Researcher: The target is formamidopyrimidine-DNA glycosylase (MutM) from Thermomicrobium roseum: PELPEVETIRRTLAPVLIGALVIGALRGEHPEDILLDPWPVFARRVRRHRIVALERRGKYLAARFEDGDRLVIHLGMTGELRLSHPATAPGKHCHLALVLRSLRPLPPSLVDQRQRFLLRYLDIRRFGRIALLDQAGWETFTARLGPEPLDPTLDPRALWSRLRERRTAIKAALLDQALLAGIGNIYADEALFQARLHPARRCQTLSLDEVERLLVALRTVLSAAIENAGTTIRDYRDGQGRAGSFQSRLQVYGKPAGTPCPRCGTGLARIRIAGRSSVFCPRCQPLH

The starting binder is a nanobody: EVQLVESGGGLVQPGGSLRLSCAASGFTFSDYIMGWFRQAPGQEREFVAAIIKTGLSNNYSDSAEGRFTISRDNAKNTVYLQMNSLKPEDTGVYFCARGRQQYSEWGMDVWGQGTQVTVSS

Structure prediction before any mutation:
């Protein structure tokens, strides 16, 4: 999950989670691979917290509690948050659940007669992370993240100035959460295609006009992905368990080499940047 | 002092195998995701493989999938990379890396000095 998937999860969970009281936690298969804290510490600390907001910073989801503490969730590659009725079996790869009491009416398919429901965390590969942070911890953590690409006040000149100091490929820089928060492999490829920039272009060679095009492309692709509930290749689901639909609008990501470019018909090429597959059109995205 | 020390590199013919080791010290090894990266001359450092704290799950780059195996021994504070069916494009310096506590899949905060792997006939 990248920014659009995490934002979609935020939007679809918020109506259910905001106002709910955490009354307990249930241990799953391998919470030790997911939690920063040992299980007994986590289970004790999370109790009696009321969720007052559901926030996003980059790829991080944060449930803010009324005392200012936050439950911070990074989904890794295969993390999923799933709402369920307490009687529903957890399924495979469930590592923990929160037991919540709703202060709002919710459908009987989701809550029991005591208005309880579960928020389950599932993760096939267990590269996700869950931590409780106080306000100071949250501020320290987020200070290391770059600006939000969808922030309308982000100045292309400021981004260009940071890129001029880098000698790496532009795709590698886009994956750096300290440069821009929330971009991963899917949306880097899609934005570079839309901006007509080769993924191996060295950052220091980009003109201000090219950086401006890139930022516009990023915002366009990310916004369209959010409007389409994110991209599902295999595992991503929103807060209601539904697949995203943006995968049908992908122009380059995941396409086999030789697939005709949707813009010009040239066979798409594939290279590796920072250990990640990068798909691009060699005609539309020239290196020079 | 936190340290990662790679070993096991060398010269090998195409189709050959090597096993890389990374000895970790100065931190609680079993609390961290570990990874291997590589860098060919004139190229950017690229992801090869990662393994979770318990060793029960891992992830590979497309070029490594099916040929390389990452493993760890938490009792020995060591992470390994078994490399089979080596190709000339696998040539480069291989780095062991420790995952950040504020994890993203790409966030590494400590790096070893690297070990050279050369695949040529």
């Amino acid at each position: 999950p990248e920014l659009p998937e995490v934002e979609t999860i935020r939007r679809t969970l918020a109506p259910v989670l905001i106002g709910a009281l955490v009354i307990g936690a249930l241990r799953g298969e391998h919470p030790e691979d997911i939690l920063l804290d040992p299980w007994p510490v986590f289970a004790r600390r999370v109790r009696r917290h009321r969720i007052v907001a559901l926030e996003r910073r980059g790829k991080y989801l944060a449930a803010r509690f009324e005392d200012g503490d936050r439950l911070v969730i990074h989904l890794g590659m295969t993390g999923e948050l799933r709402l369920s009725h307490p009687a529903t079996a957890p399924g495979k790869h469930c590592h923990l659940a929160l037991v919540l009491r709703s202060l709002r009416p919710l459908p009987p398919s989701l809550v029991d007669q005591r208005q309880r429901f579960l928020l389950r965390y599932l993760d096939i590969r267990r590269f996700g992370r869950i931590a409780l942070l106080d306000q100071a911890g949250w501020e320290t953590f987020t200070a290391r993240l770059g600006p939000e690409p969808l922030d309308p006040t982000l100045d292309p000149r400021a981004l260009w100035s940071r890129l001029r100091e880098r000698r790496t490929a532009i795709k590698a820089a886009l994956l750096d959460q300290a440069l821009l928060a929330g971009i991963g492999n899917i949306y880097a490829d899609e934005a570079l295609f839309q901006a007509r920039l080769h993924p191996a272009r060295r950052c220091q060679t980009l003109s201000l006009d090219e950086v401006e095009r890139l930022l516009v492309a990023l915002r366009t692709v990310l916004s369209a992905a959010i409007e389409n509930a994110g991209t599902t290749i295999r595992d991503y689901r929103d807060g209601q368990g539904r697949a995203g639909s943006f995968q049908s609008r992908l122009q380059v990501y995941g396409k086999p080499a030789g697939t005709p470019c949707p813009r010009c018909g040239t066979g798409l090429a594939r290279i590796r940047i920072a250990g990640r597959s990068s798909v691009f059109c060699p005609r539309c995205q020239p290196l020079h | 002092e936190v340290q990662l020390v790679e070993s096991g590199g060398g010269l090998v013919q195409p189709g050959g195998s090597l096993r890389l080791s990374c000895a970790a010290s100065g931190f609680t090894f079993s609390d961290y995701i570990m990874g291997w990266f590589r860098q060919a001359p004139g190229q950017e450092r690229e992801f090869v493989a990662a393994i979770i704290k318990t060793g029960l799950s891992n992830n590979y780059s497309d070029s490594a999938e099916g040929r390389f195996t990452i493993s760890r021994d938490n009792a020995k504070n060591t992470v390994y990379l078994q490399m089979n069916s080596l190709k000339p494009e696998d040539t480069g310096v291989y780095f062991c890396a420790r995952g950040r506590q504020q994890y993203s899949e790409w966030g590494m905060d400590v790096w070893g000095q690297g070990t050279q792997v050369t695949v040529s006939s």

Where does it sit?

Modeller: Every structure and effect on binding here is computed, not measured. Numbering runs sequentially along each chain, without an antibody scheme. The binder's CDR2 lies against target D33 and the loop carrying R125, R126 and F127. CDR1 also touches F127, CDR3 reaches target L36, and the framework meets the target around T168 and A274.

Researcher: If the Q102I variant were made, would it lose grip on the target?

Modeller: No, its predicted grip stays about the same. In CDR3, Q102 has no steady partner, whereas isoleucine rests against target H74. The pose shifts and neighbouring binder residues gain hydrogen bonds, but with no net benefit, so the start remains the running best.

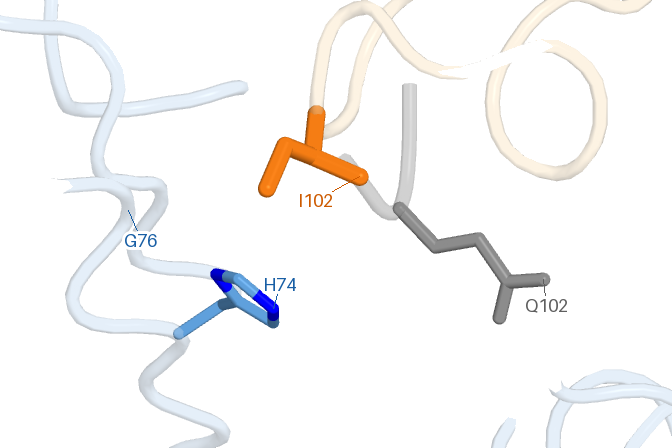
Q102I near target H74 and G76, with the old binder overlaid on the new pose, the old side chain gray, the new one orange and target residues blue. Dashes in these pictures mark polar contacts in a single prediction; the text counts only contacts that most of the models share.

Researcher: Is the interaction likely to be reinforced by T54G?

Modeller: No, it is predicted to be severely undermined. In CDR2, T54 touches target D33 and hydrogen-bonds to it. Glycine removes the hydroxyl and frees the backbone, either of which could hurt, but this design has no reliable pose to inspect.

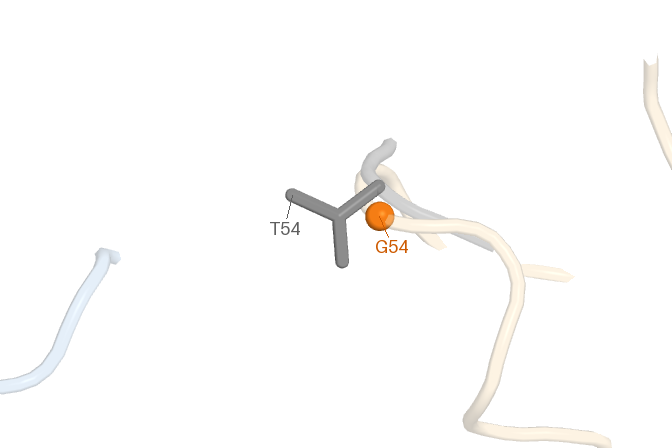
T54G, with the old binder overlaid on the new pose and no target residue near enough to draw.

Researcher: Assess whether T54Q damages binding.

Modeller: It does; predicted binding suffers badly, and the pose is again uncertain. Glutamine can donate hydrogen bonds, but may be too long to take threonine's place against target D33.

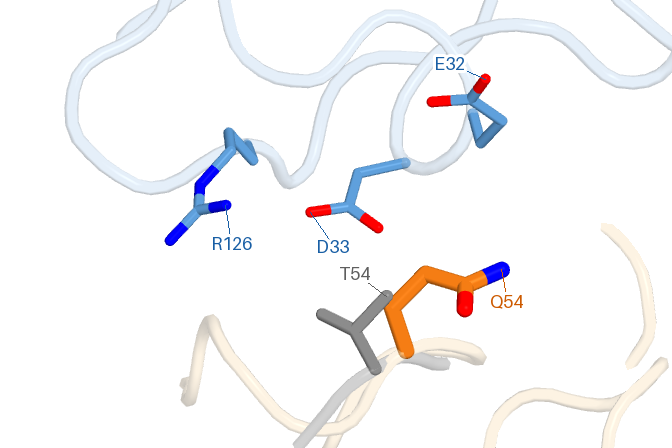
T54Q with target E32, D33 and R126.

Researcher: I'm worried T54S might wreck binding. Should I be?

Modeller: No, it is predicted to enhance it. Serine keeps the hydrogen bond to target D33 and adds another through its backbone, while binder N59 gains contact with target R125. Keeping the hydroxyl without threonine's methyl may let the loop settle more comfortably. This becomes the running best.

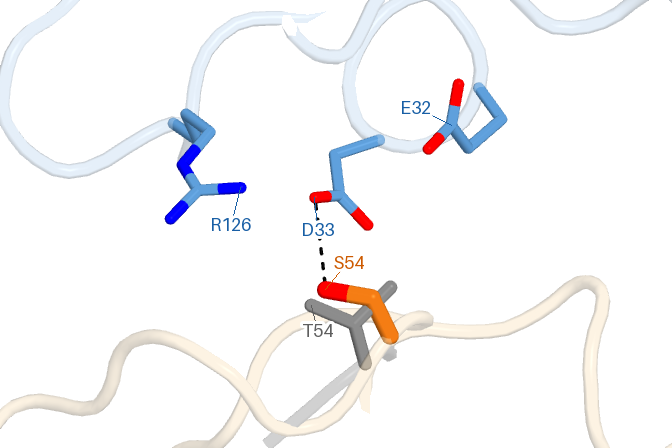
T54S with target E32, D33 and R126.

Researcher: Should the N59W variant bind worse than the running best?

Modeller: Yes, far worse in the prediction. In CDR2, N59 fits among target M77, R125 and F127 and hydrogen-bonds to R125. Tryptophan yields no trustworthy pose; its large ring probably overfills a space suited to a small polar group.

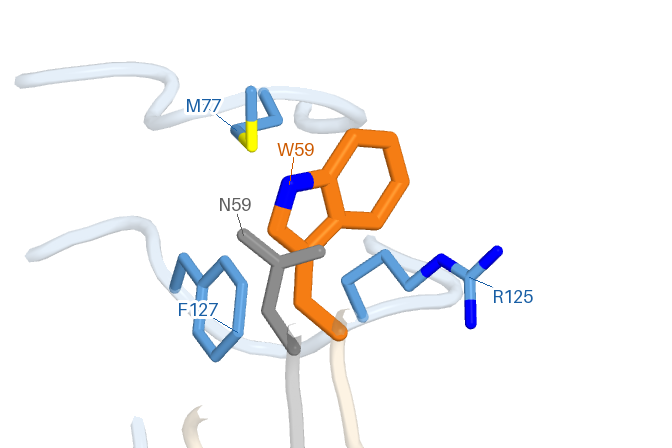
N59W with target M77, R125 and F127.

Researcher: Would an I51F design lose grip?

Modeller: Yes, its modelled grip loosens sharply, and no dependable pose emerges. I51 only grazes target F127, so direct contacts don't explain this. A bulkier ring might disturb the packing that supports CDR2.

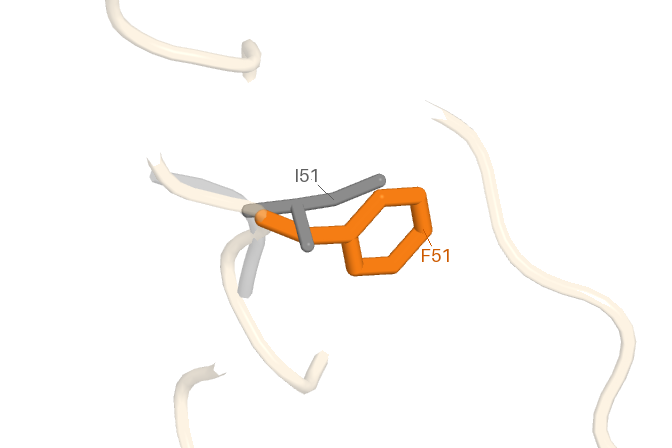
I51F, with the old binder overlaid on the new pose and no target residue near enough to draw.

Researcher: Is N58S likely to reinforce the interaction?

Modeller: Yes, it is predicted to, and it joins T54S in the running best. Either residue at this CDR2 position hydrogen-bonds to target R125 through its backbone. Binder L56 gains contact with target R126, but other contacts disappear, leaving the cause unclear.

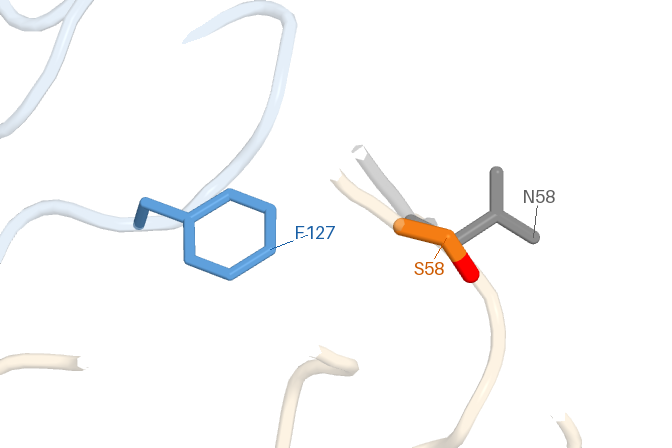
N58S with target F127.

Researcher: Assess whether R100M/W106L damages binding.

Modeller: It doesn't; computed binding is stable. Both replacements are in CDR3. Methionine keeps arginine's backbone hydrogen bond to target R129 and trades target L36 for R144. Leucine gives up tryptophan's packing against target Y60, L145, Q177 and A178, merely brushing R276. New contacts from binder Q102 and Y103 may compensate. Neither replacement is carried forward.

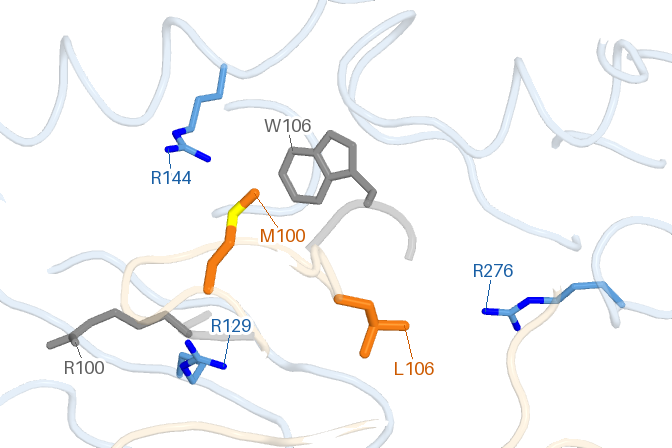
R100M/W106L with target R129, R144 and R276, the old binder overlaid on the new pose.

Researcher: Should I worry that I33L/K53H might wreck binding?

Modeller: Yes, binding is predicted to worsen greatly. In CDR1, leucine touches target F127 as isoleucine does. In CDR2, histidine keeps lysine's hydrogen bond to the target backbone at E32, loses the one at L35, and meets target D33 and R129. The pose shifts, and binder S54 loses its backbone bond to D33. That disturbance may matter, but neither replacement can be blamed alone.

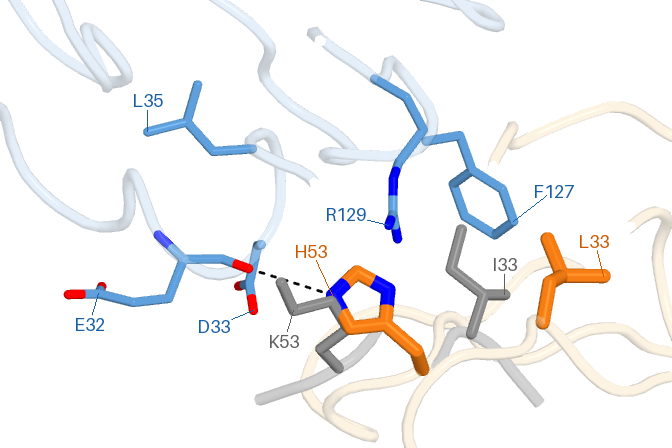
I33L/K53H with target E32, D33, L35, F127 and R129.

Researcher: If I33M/Q101W were made, would it lose grip?

Modeller: No, its predicted grip tightens greatly. Methionine in CDR1 keeps target F127 and adds R129. In CDR3, Q101 touches target L36 and F141, while tryptophan also reaches Y60, V72, H74, R129 and A131. Its broad ring plausibly fills a partly hydrophobic pocket, although the two replacements' contributions can't be separated. Both enter the running best.

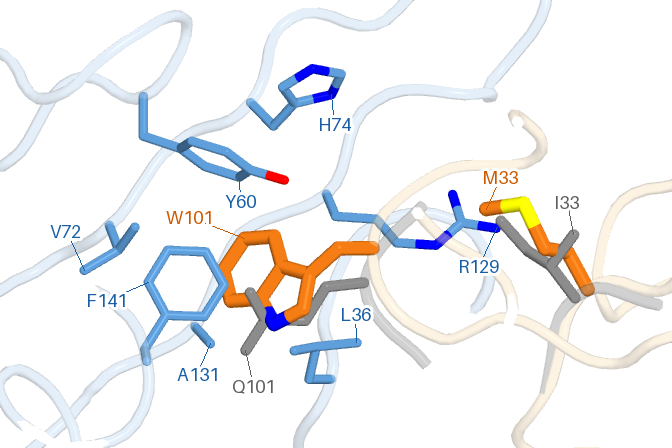
I33M/Q101W with target L36, Y60, V72, H74, R129, A131 and F141.

Researcher: Is the interaction likely to be reinforced by L56D?

Modeller: Yes, reinforcement is expected. Leucine in CDR2 only skims target H30 and R126, whereas aspartate lies against R126 and forms a salt bridge. That attraction seems to outweigh repulsion from nearby target D33. L56D is carried forward.

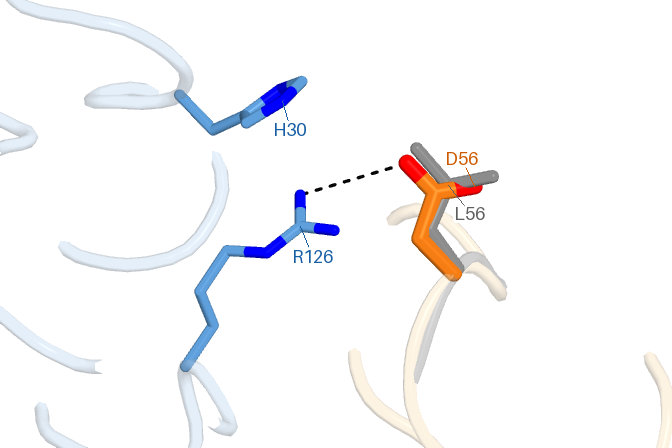
L56D with target H30 and R126.

Researcher: Assess whether S54N damages binding.

Modeller: It does; modelled binding suffers, so serine stays. Asparagine still hydrogen-bonds to target D33, but the backbone bond goes, as does binder I52's packing there. The larger amide may fit this part of CDR2 less well than a small hydroxyl.

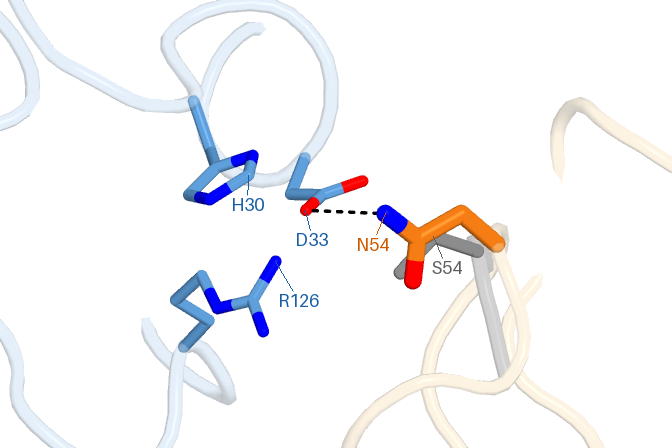
S54N with target H30, D33 and R126.

Researcher: I'm worried about W106D. Might it wreck binding?

Modeller: No, predicted binding hardly changes. Aspartate gives up this CDR3 tryptophan's broad packing, hydrogen-bonds to the backbone of target Q177 and sits against the like-charged target D176. Contacts also change elsewhere, but the ring appears dispensable. The running best keeps W106.

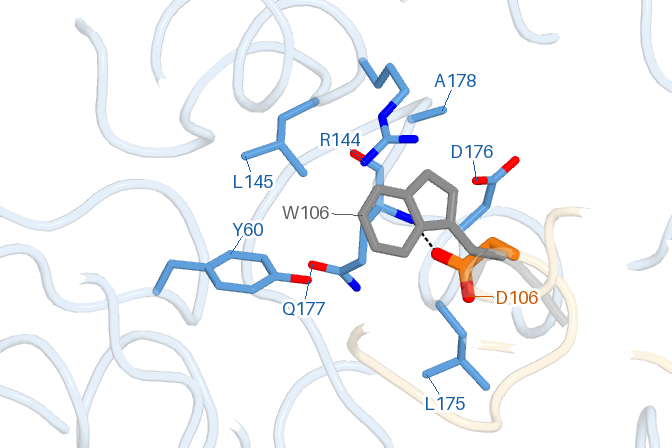
W106D with target Y60, R144, L145, D176, Q177 and A178.

Researcher: For deciding what to keep, should Y103M bind worse than the running best?

Modeller: No, it is predicted to bind about as well. Tyrosine in CDR3 leans on target M77 and F127, while methionine retains only F127, which may be enough nonpolar contact. The replacement isn't kept.

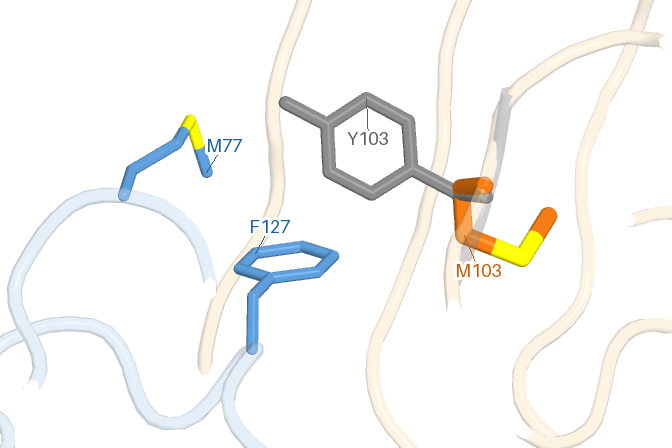
Y103M with target M77 and F127.

Researcher: Which design ranks highest overall?

Modeller: I33M/T54S/L56D/N58S/Q101W, which has a confidently modelled interface and is predicted to bind far better than the start: EVQLVESGGGLVQPGGSLRLSCAASGFTFSDYMMGWFRQAPGQEREFVAAIIKSGDSSNYSDSAEGRFTISRDNAKNTVYLQMNSLKPEDTGVYFCARGRWQYSEWGMDVWGQGTQVTVSS

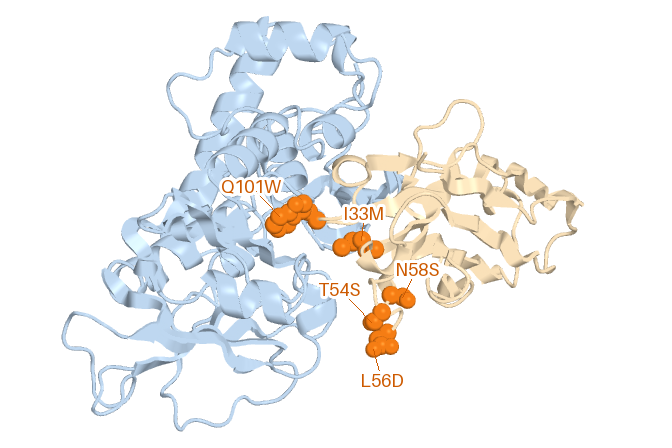
The whole final complex, with the target pale blue, the binder pale orange and side chains that differ from the start as orange spheres.

Researcher: What does this target want from a binder?

Modeller: The predictions favor a closely fitted CDR2: a small hydroxyl at 54 for target D33, aspartate at 56 for target R126, serine at 58, and a compact polar asparagine at 59 beside target R125 and F127. They also favor binder M33 and W101 together, with the large ring among target L36, Y60 and F141. Binder positions 102, 103 and 106 tolerate the replacements tried, without gain. The predictions argue against glycine or amides at binder 54, bulky aromatics at 51 or 59, and the I33L/K53H pair.